The target is a NUDIX domain-containing protein from Streptomyces: MSASVFFTDEHDRPVQLHSVYSPEHPWQWPGGTAETGERPWETAVRETAEETGLVVPGPPRLLAAVFGLPGPGFPSSTVTFVFDGGRLTGEQFASIVLAPEEHDELRALPLEQWRALMPVGDFDRLTAVMEARRSGMAAYVGAWDWDIGPDGPVTHAGEAAQ

The starting design is a 71-residue minibinder: MRRRRRKLSPRERRRLAREIRKVPKSDDIARIKRSVEVDDDGDNIVTVTFIDGETDEPSGVLILRLRARRR

In silico complex, binder last:
């Protein structure tokens, strides 16, 4: 089980982090795999603090549950819970400290500018999360593929991603 | 840990956070880049570049040497 936190800046532009190790999913939300005994919200808060230094305020608001397809790159079925982190102030955004082993860049971009930077499945997931925040109805994303990168199937498929 | 980058200690991360807060930069930052290079002595040279969201130009830079770990 994994958990992530979706942020925008104060202009409602999605905030994403650039992976230093995943050509398949180069732009990511803060998040990761649960530790033993963690609930999804606990995982989301812990991973966000580790990767960005941000404190995610409660109560938990779910935006999506994402089913990750098993494949060569990640041989198990996965579920990811995506929680709403809200809007970052300019000061909060500028104060982010990236974990260098995970990410080397962060960006706030208008939604449509993300389309060209990520796989179609990732962009569809991003769109679903944006809609869930707007509507107040959590999304079910029933198929997301670990092994499809921005330019199609990854040539180095077979390595587990985070 | 697939890359040659050295993981930052909790102390190093706190120092970086303090130094970031001191960097003069514009009010509308929309992109932050971080690079890490290892010098000849094994120290991490960390560069953090703050990029303005309106101009897409750098408006602040931090360069910090993090000493090779010793006990």
């Amino acid at each position: 089980m994994s958990a992530s936190v979706f942020f925008t800046d104060e202009h409602d532009r999605p905030v994403q982090l650039h992976s230093v190790y995943s050509p398949e999913h180069p732009w990511q939300w803060p998040g990761g795999t649960a530790e033993t005994g963690e609930r999804p919200w606990e995982t989301a808060v812990r991973e966000t603090a580790e990767e960005t230094g941000l404190v995610v305020p409660g109560p938990p608001r779910l935006l999506a549950a994402v089913f990750g397809l098993p494949g060569p790159g990640f041989p198990s079925s996965t579920v990811t819970f995506v929680f709403d982190g809200g809007r970052l102030t300019g000061e909060q955004f500028a104060s982010i400290v990236l974990a260098p082993e995970e990410h080397d860049e962060l960006r706030a971009l208008p939604l449509e500018q993300w389309r060209a930077l990520m796989p179609v499945g990732d962009f569809d997931r991003l769109t679903a999360v944006m809609e869930a925040r707007r509507s107040g109805m959590a999304a079910y994303v029933g198929a997301w593929d670990w092994d499809i990168g921005p330019d199609g199937p990854v040539t180095h498929a077979g390595e587990a991603a985070q | 840990m697939r890359r040659r980058r050295r993981k930052l200690s909790p102390r190093e991360r706190r120092r970086l956070a303090r130094e970031i807060r001191k960097v003069p930069k514009s009010d509308d930052i929309a992109r932050i880049k971080r690079s890490v290079e290892v010098d000849d002595d094994g120290d991490n040279i960390v560069t953090v570049t703050f990029i303005d969201g309106e101009t897409d130009e750098p408006s602040g830079v931090l360069i910090l040497r993090l000493r090779a770990r010793r006990r």

The binder's first strand pairs with a target strand, with A30, I32 and R34 making backbone hydrogen bonds to target A108, L106 and D104. Its helix and N-terminal loop lie against the target loop spanning I96 to E101. All structures and binding effects here are predictions and may be mistaken. Swaps name binder residues, and carry forward only when a candidate outranks the running best.

The first candidate combines R13→A and I20→V. Binder R13 hydrogen-bonds to the backbone of target E50, while I20 grazes target A94 through V97. The pair ranks lower. Alanine loses the hydrogen bond and valine falls short of I96 and V97, so either truncation could be responsible.

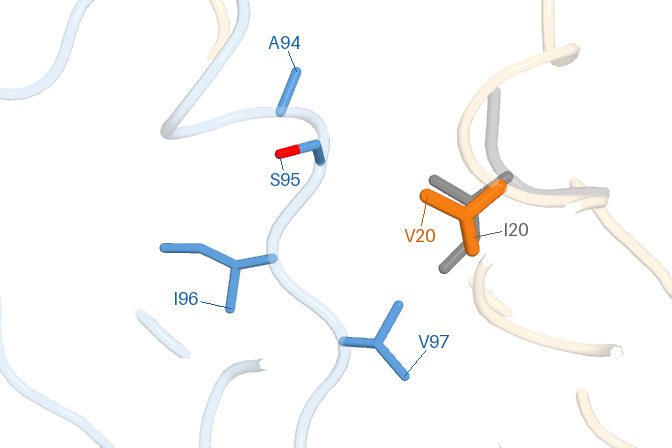
I20→V beside target A94 to V97, with the old side chain gray, the new one orange and target residues blue. Here and below, any dashes link polar atoms that lie close in one sampled model; the text goes by what most predictions agree on, which may be fewer bonds.

Next come R3→L, at a loop position with no lasting target contact, and K33→R, where lysine rests against target E105. The ranking is essentially unchanged. Leucine finds no partner, and arginine preserves both the charge and the contact.

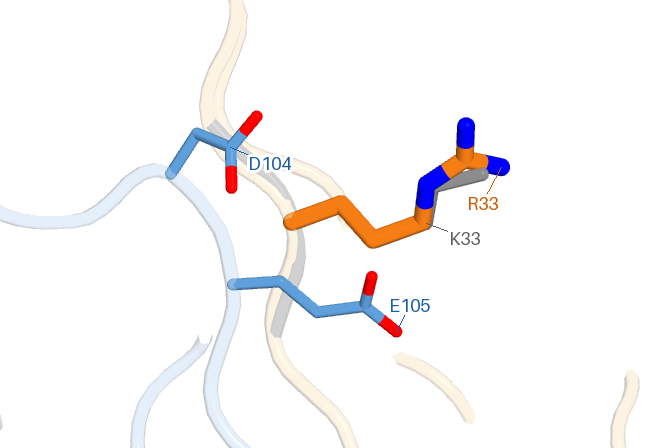
K33→R with target D104 and E105.

R6→Y replaces a residue that brushes target P100, and I32→K one that nestles among target F93, A94 and L106. This candidate scores far below the running best. Tyrosine settles against P100, and lysine keeps the old neighbors while hydrogen-bonding to the A94 and I96 backbone. Those bonds probably cannot repay the cost of putting a charge in a hydrophobic patch.

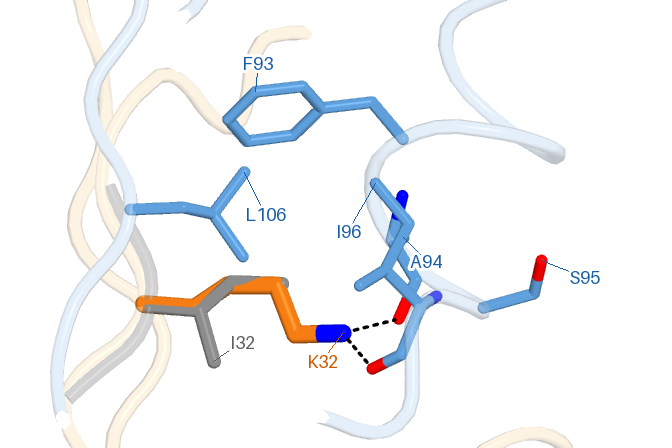
I32→K among target F93, A94, I96 and L106.

K33→Q alters the side chain against target E105, while F50→Y alters a second-strand ring just reaching target A94. The calculation disfavors the pair. Both contacts persist and so explain little, though losing a positive charge beside glutamate could matter.

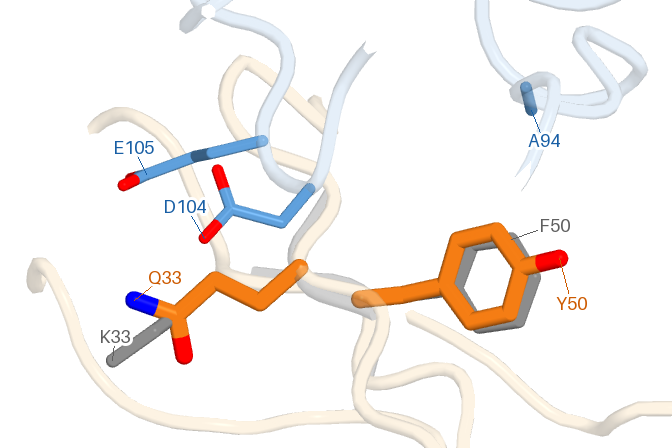
K33→Q and F50→Y with target A94, D104 and E105.

R13→K shortens the binder's donor to target E50, and A30→Y enlarges the residue paired with target A108. Together they rank far lower, and the binder cannot be placed reliably. A bulky ring may disturb the end of the strand pairing, but the two swaps are not separated here.

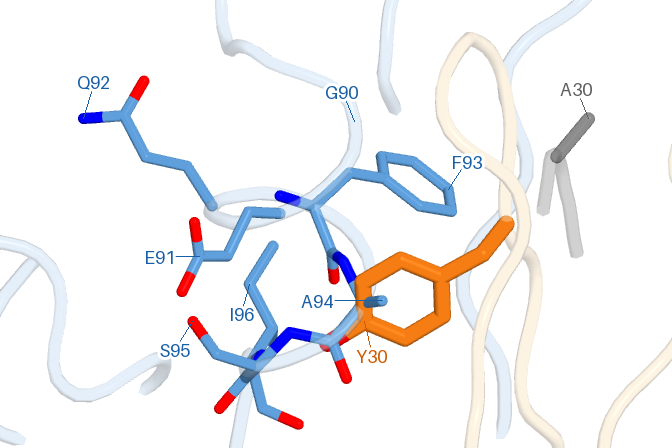
A30→Y laid onto the earlier design's pose, near target G90 to I96.

The next swaps are R5→H and R34→L. R5 skims target P100, and R34 lies against P100 and D104. This combination is expected to enhance affinity greatly and becomes the running best. Histidine meets target V20, while leucine keeps the backbone bond to D104 and contacts L98 and P100. Binder R13 also gains a bond to the L98 backbone, and I20 closes on target S95. A nonpolar side chain plausibly suits the L98–P100 surface better than arginine does.

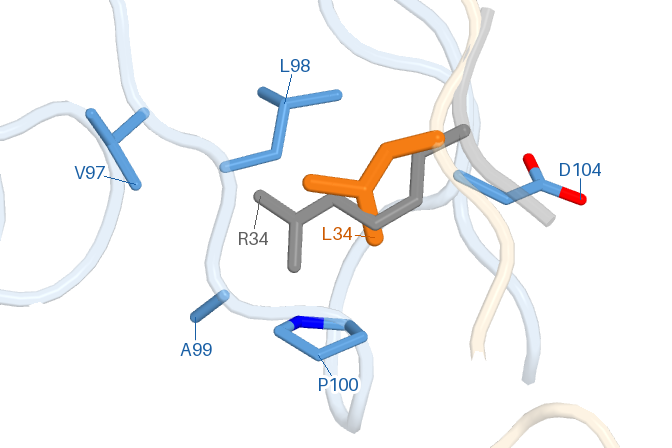
R34→L with target L98, P100 and D104.

R13→K is now paired with D28→E. Binder R13 bonds to the backbone of target E50, V97 and L98, and D28 forms a salt bridge with the target's own R13. The candidate scores level with the running best, although lysine keeps only the E50 bond and glutamate loses the bridge. Lysine's tolerance here points toward A30→Y as the earlier problem, albeit in a different background.

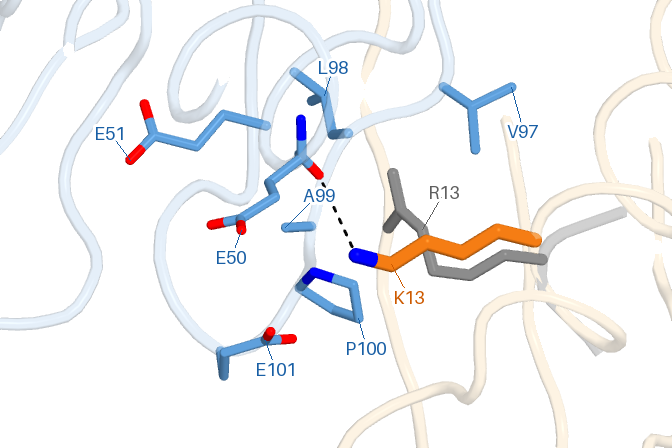
R13→K with target E50, V97 and L98.

H5→R restores arginine at the position touching target V20. With it comes R31→T, replacing a residue that bridges to target E105 but sits near the like-charged R107. The ranking hardly moves. R5 still reaches V20, and threonine touches both strand neighbors, perhaps trading lost attraction for relieved repulsion. Since histidine appears dispensable, leucine 34 probably supplied the earlier gain.

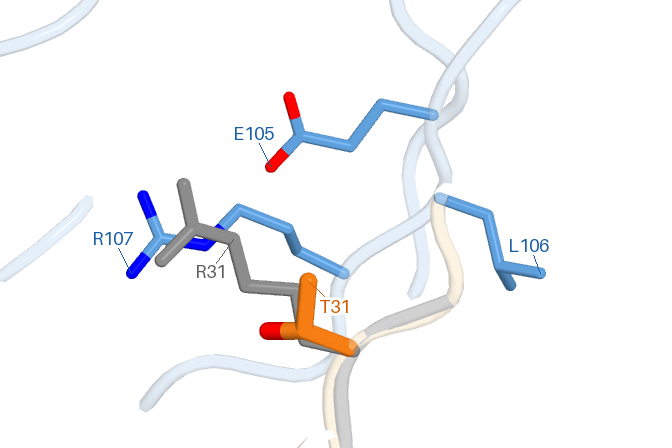
R31→T with target E105, L106 and R107.

R31→Q changes the same E105 partner, and L34→F enlarges the side chain against target L98 and P100. The calculation has no clear preference. Glutamine hydrogen-bonds to E105, and phenylalanine exchanges P100 for V97 and D104 while retaining L98. This surface seems to accept a ring as readily as leucine.

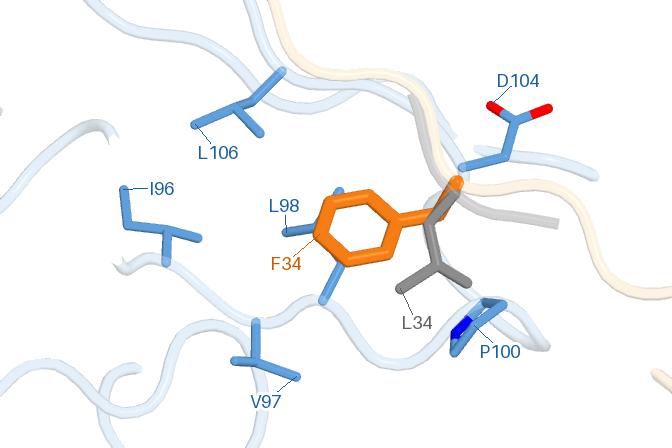
L34→F with target V97, L98, P100 and D104.

L8→I reshapes a contact with target P100, alongside K33→R next to target E105. Predicted affinity stays about the same. Isoleucine keeps P100 and adds a backbone bond to E101, and arginine forms a salt bridge with E105. These additions may be too exposed to contribute much.

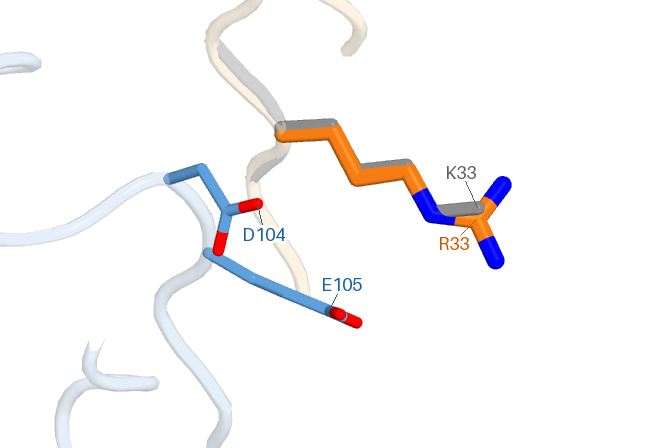
K33→R beside target D104 and E105.

A30→K adds a long side chain opposite target A108, and L34→W puts a large ring at the L98–P100 contact. The result is again a tie. Lysine bridges to target D9 but approaches target R13, which loses its bridge to binder D28. Tryptophan spreads across V97, L98, P100 and D104, while binder L16 loses V97. Gains and losses may simply cancel.

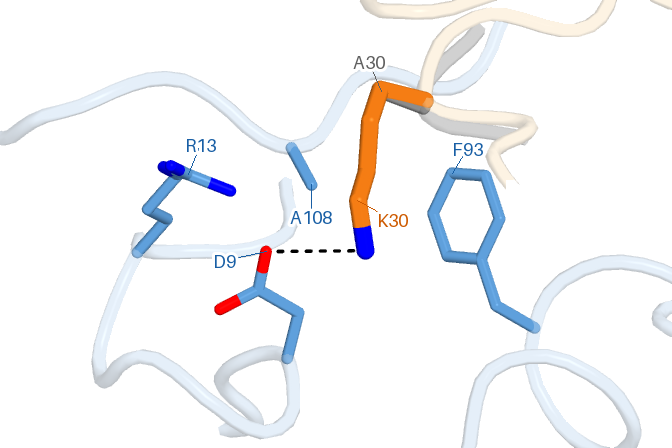
A30→K with target D9, R13, F93 and A108.

A30→I changes the A108 partner again, with N44→R at a second-strand position lacking stable target contact. This ranks alongside the running best. Isoleucine preserves the backbone bond and arginine engages nothing on the target, suggesting that position 30 contributes mainly through its main chain.

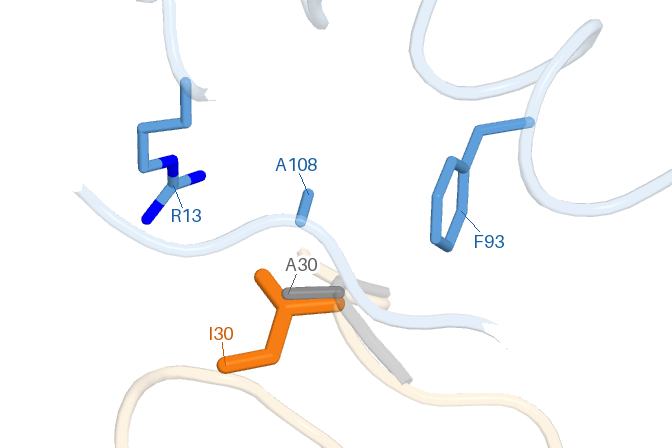
A30→I with target R13, F93 and A108.

R6→P replaces a loop residue grazing target P100 and E101, and F50→W enlarges the ring at the edge of target A94. The pair is computed to be favorable and becomes the running best. Tryptophan lies against A94 and hydrogen-bonds to its backbone, which phenylalanine cannot do. Proline remains peripheral but may stiffen the loop. Binder R3 now bridges to target D104, and I20 gains V97. Either swap could contribute.

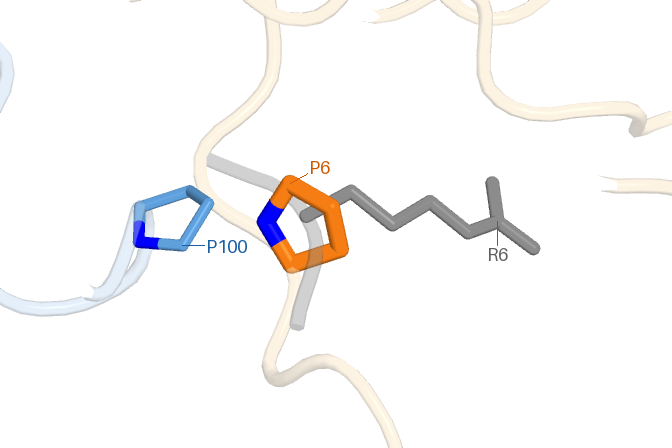
R6→P beside target P100.

M1→L changes the unengaged N-terminus, and I29→V trims a side chain resting on target F93. The calculation is indifferent. L1 stays free and valine still reaches F93, so the missing methyl group seems unimportant.

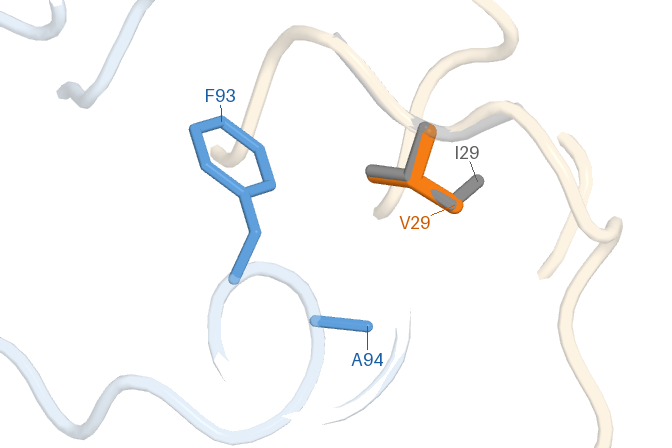
I29→V with target F93 and A94.

R3→G removes the arginine bridging to target D104, while I20→S replaces the helix's contact with target S95 and V97. The candidate scores far lower, with no dependable binding arrangement. Losing hydrophobic cover for V97 is a plausible cause, though the missing bridge and a floppier loop may add to it.

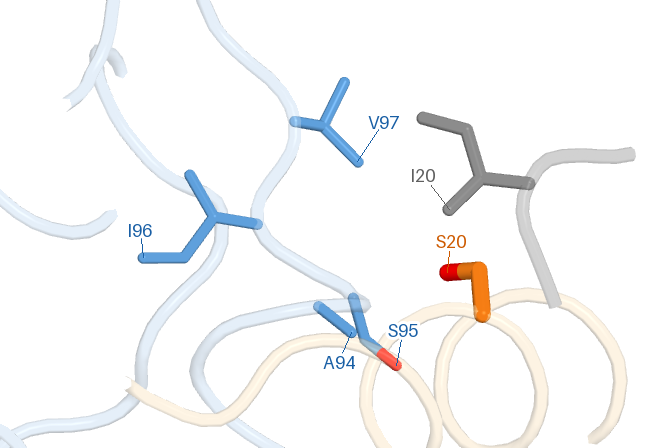
I20→S laid onto the earlier design's pose, near target A94 to V97.

R13→L replaces the binder's donor to the target E50, V97 and L98 backbone, and R31→K changes the partner of target E105. These swaps are expected to reduce affinity. Leucine only brushes V97 and L98, and lysine loses E105 while staying near R107. The binder's R3 bridge also disappears. Position 13 probably needs a donor, although lysine's uncompensated repulsion could hurt too.

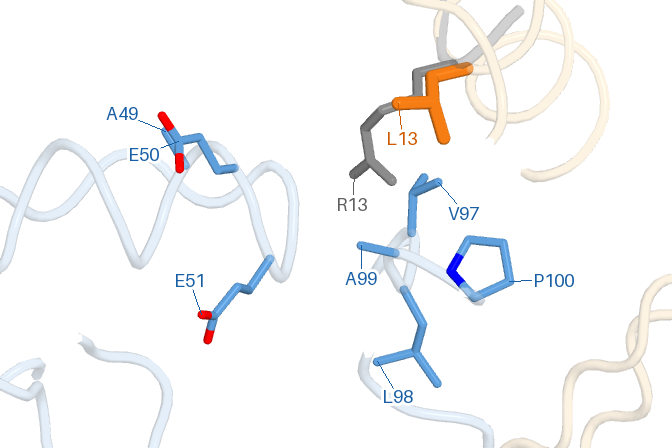
R13→L with target E50, V97 and L98.

I20→Q makes the contact with target S95 and V97 polar, and K25→D reverses a charge lightly touching target A94. The calculation strongly disfavors this candidate and cannot settle on a placement. Together with the serine result, this suggests position 20 needs to be hydrophobic, though neither swap is tested alone.

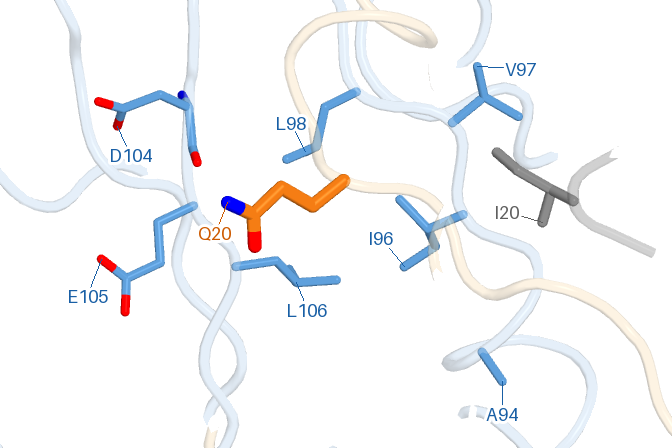
I20→Q laid onto the earlier design's pose, near target I96, V97 and L98.

P6→N changes the loop residue skimming target P100 and E101, while R13→L again replaces the donor to the target backbone. The pair ranks lower. Asparagine stays peripheral, leucine makes no hydrogen bonds, and binder R3 and H5 lose target D104 and V20. A second decline with leucine strengthens the case for a donor at 13.

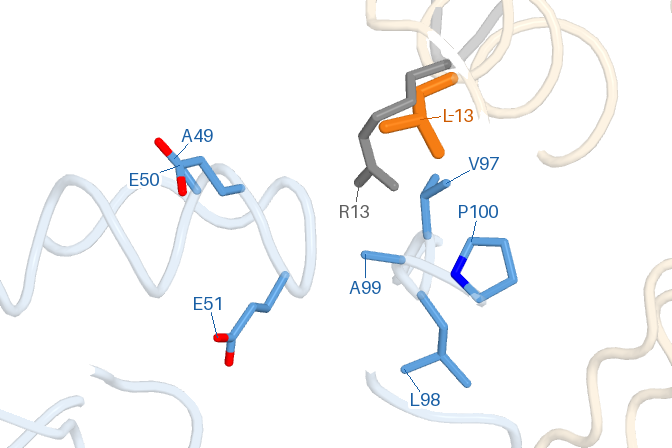
R13→L near target E50 and V97 to P100.

R3→Y replaces the partner of target D104, and I29→Y puts a ring at the contact with target F93. This is computed to be unfavorable. Y3 finds no lasting partner, and although Y29 touches F93 and A94, neighboring D28 loses its bridge to target R13. The forfeited salt bridges may outweigh the extra contact.

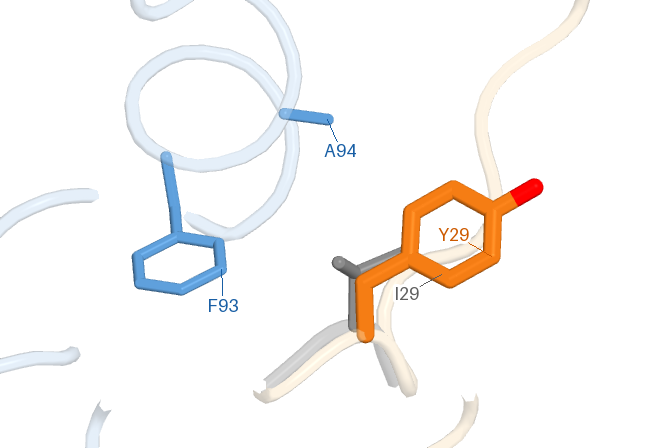
I29→Y with target F93 and A94.

The best design overall carries R5→H, R6→P, R34→L and F50→W. It ranks far above the start and has a confidently predicted interface: MRRRHPKLSPRERRRLAREIRKVPKSDDIARIKLSVEVDDDGDNIVTVTWIDGETDEPSGVLILRLRARRR

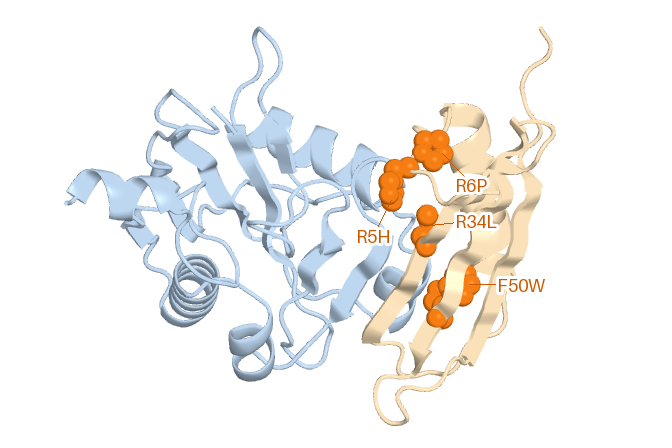
The final complex, with the target pale blue, the binder pale orange and side chains that differ from the start as orange spheres.

For this target, the predictions favor a binder strand paired through positions 30, 32 and 34 and backed by hydrophobic side chains. That means isoleucine at 32 against target F93 and L106, leucine or an aromatic at 34 against L98, and isoleucine at 20 beside V97. They also favor arginine or lysine at 13 to bond with the target backbone, and tryptophan at 50 against A94, in combination with proline at 6. Arginine at 3 may help through target D104, while positions 31 and 33 accept some polar alternatives with no computed gain.

With the caution that every swap comes in a pair, the calculation argues against a charge at 32, smaller or polar residues at 20, nonpolar residues at 13, and tyrosine at 29 or 30.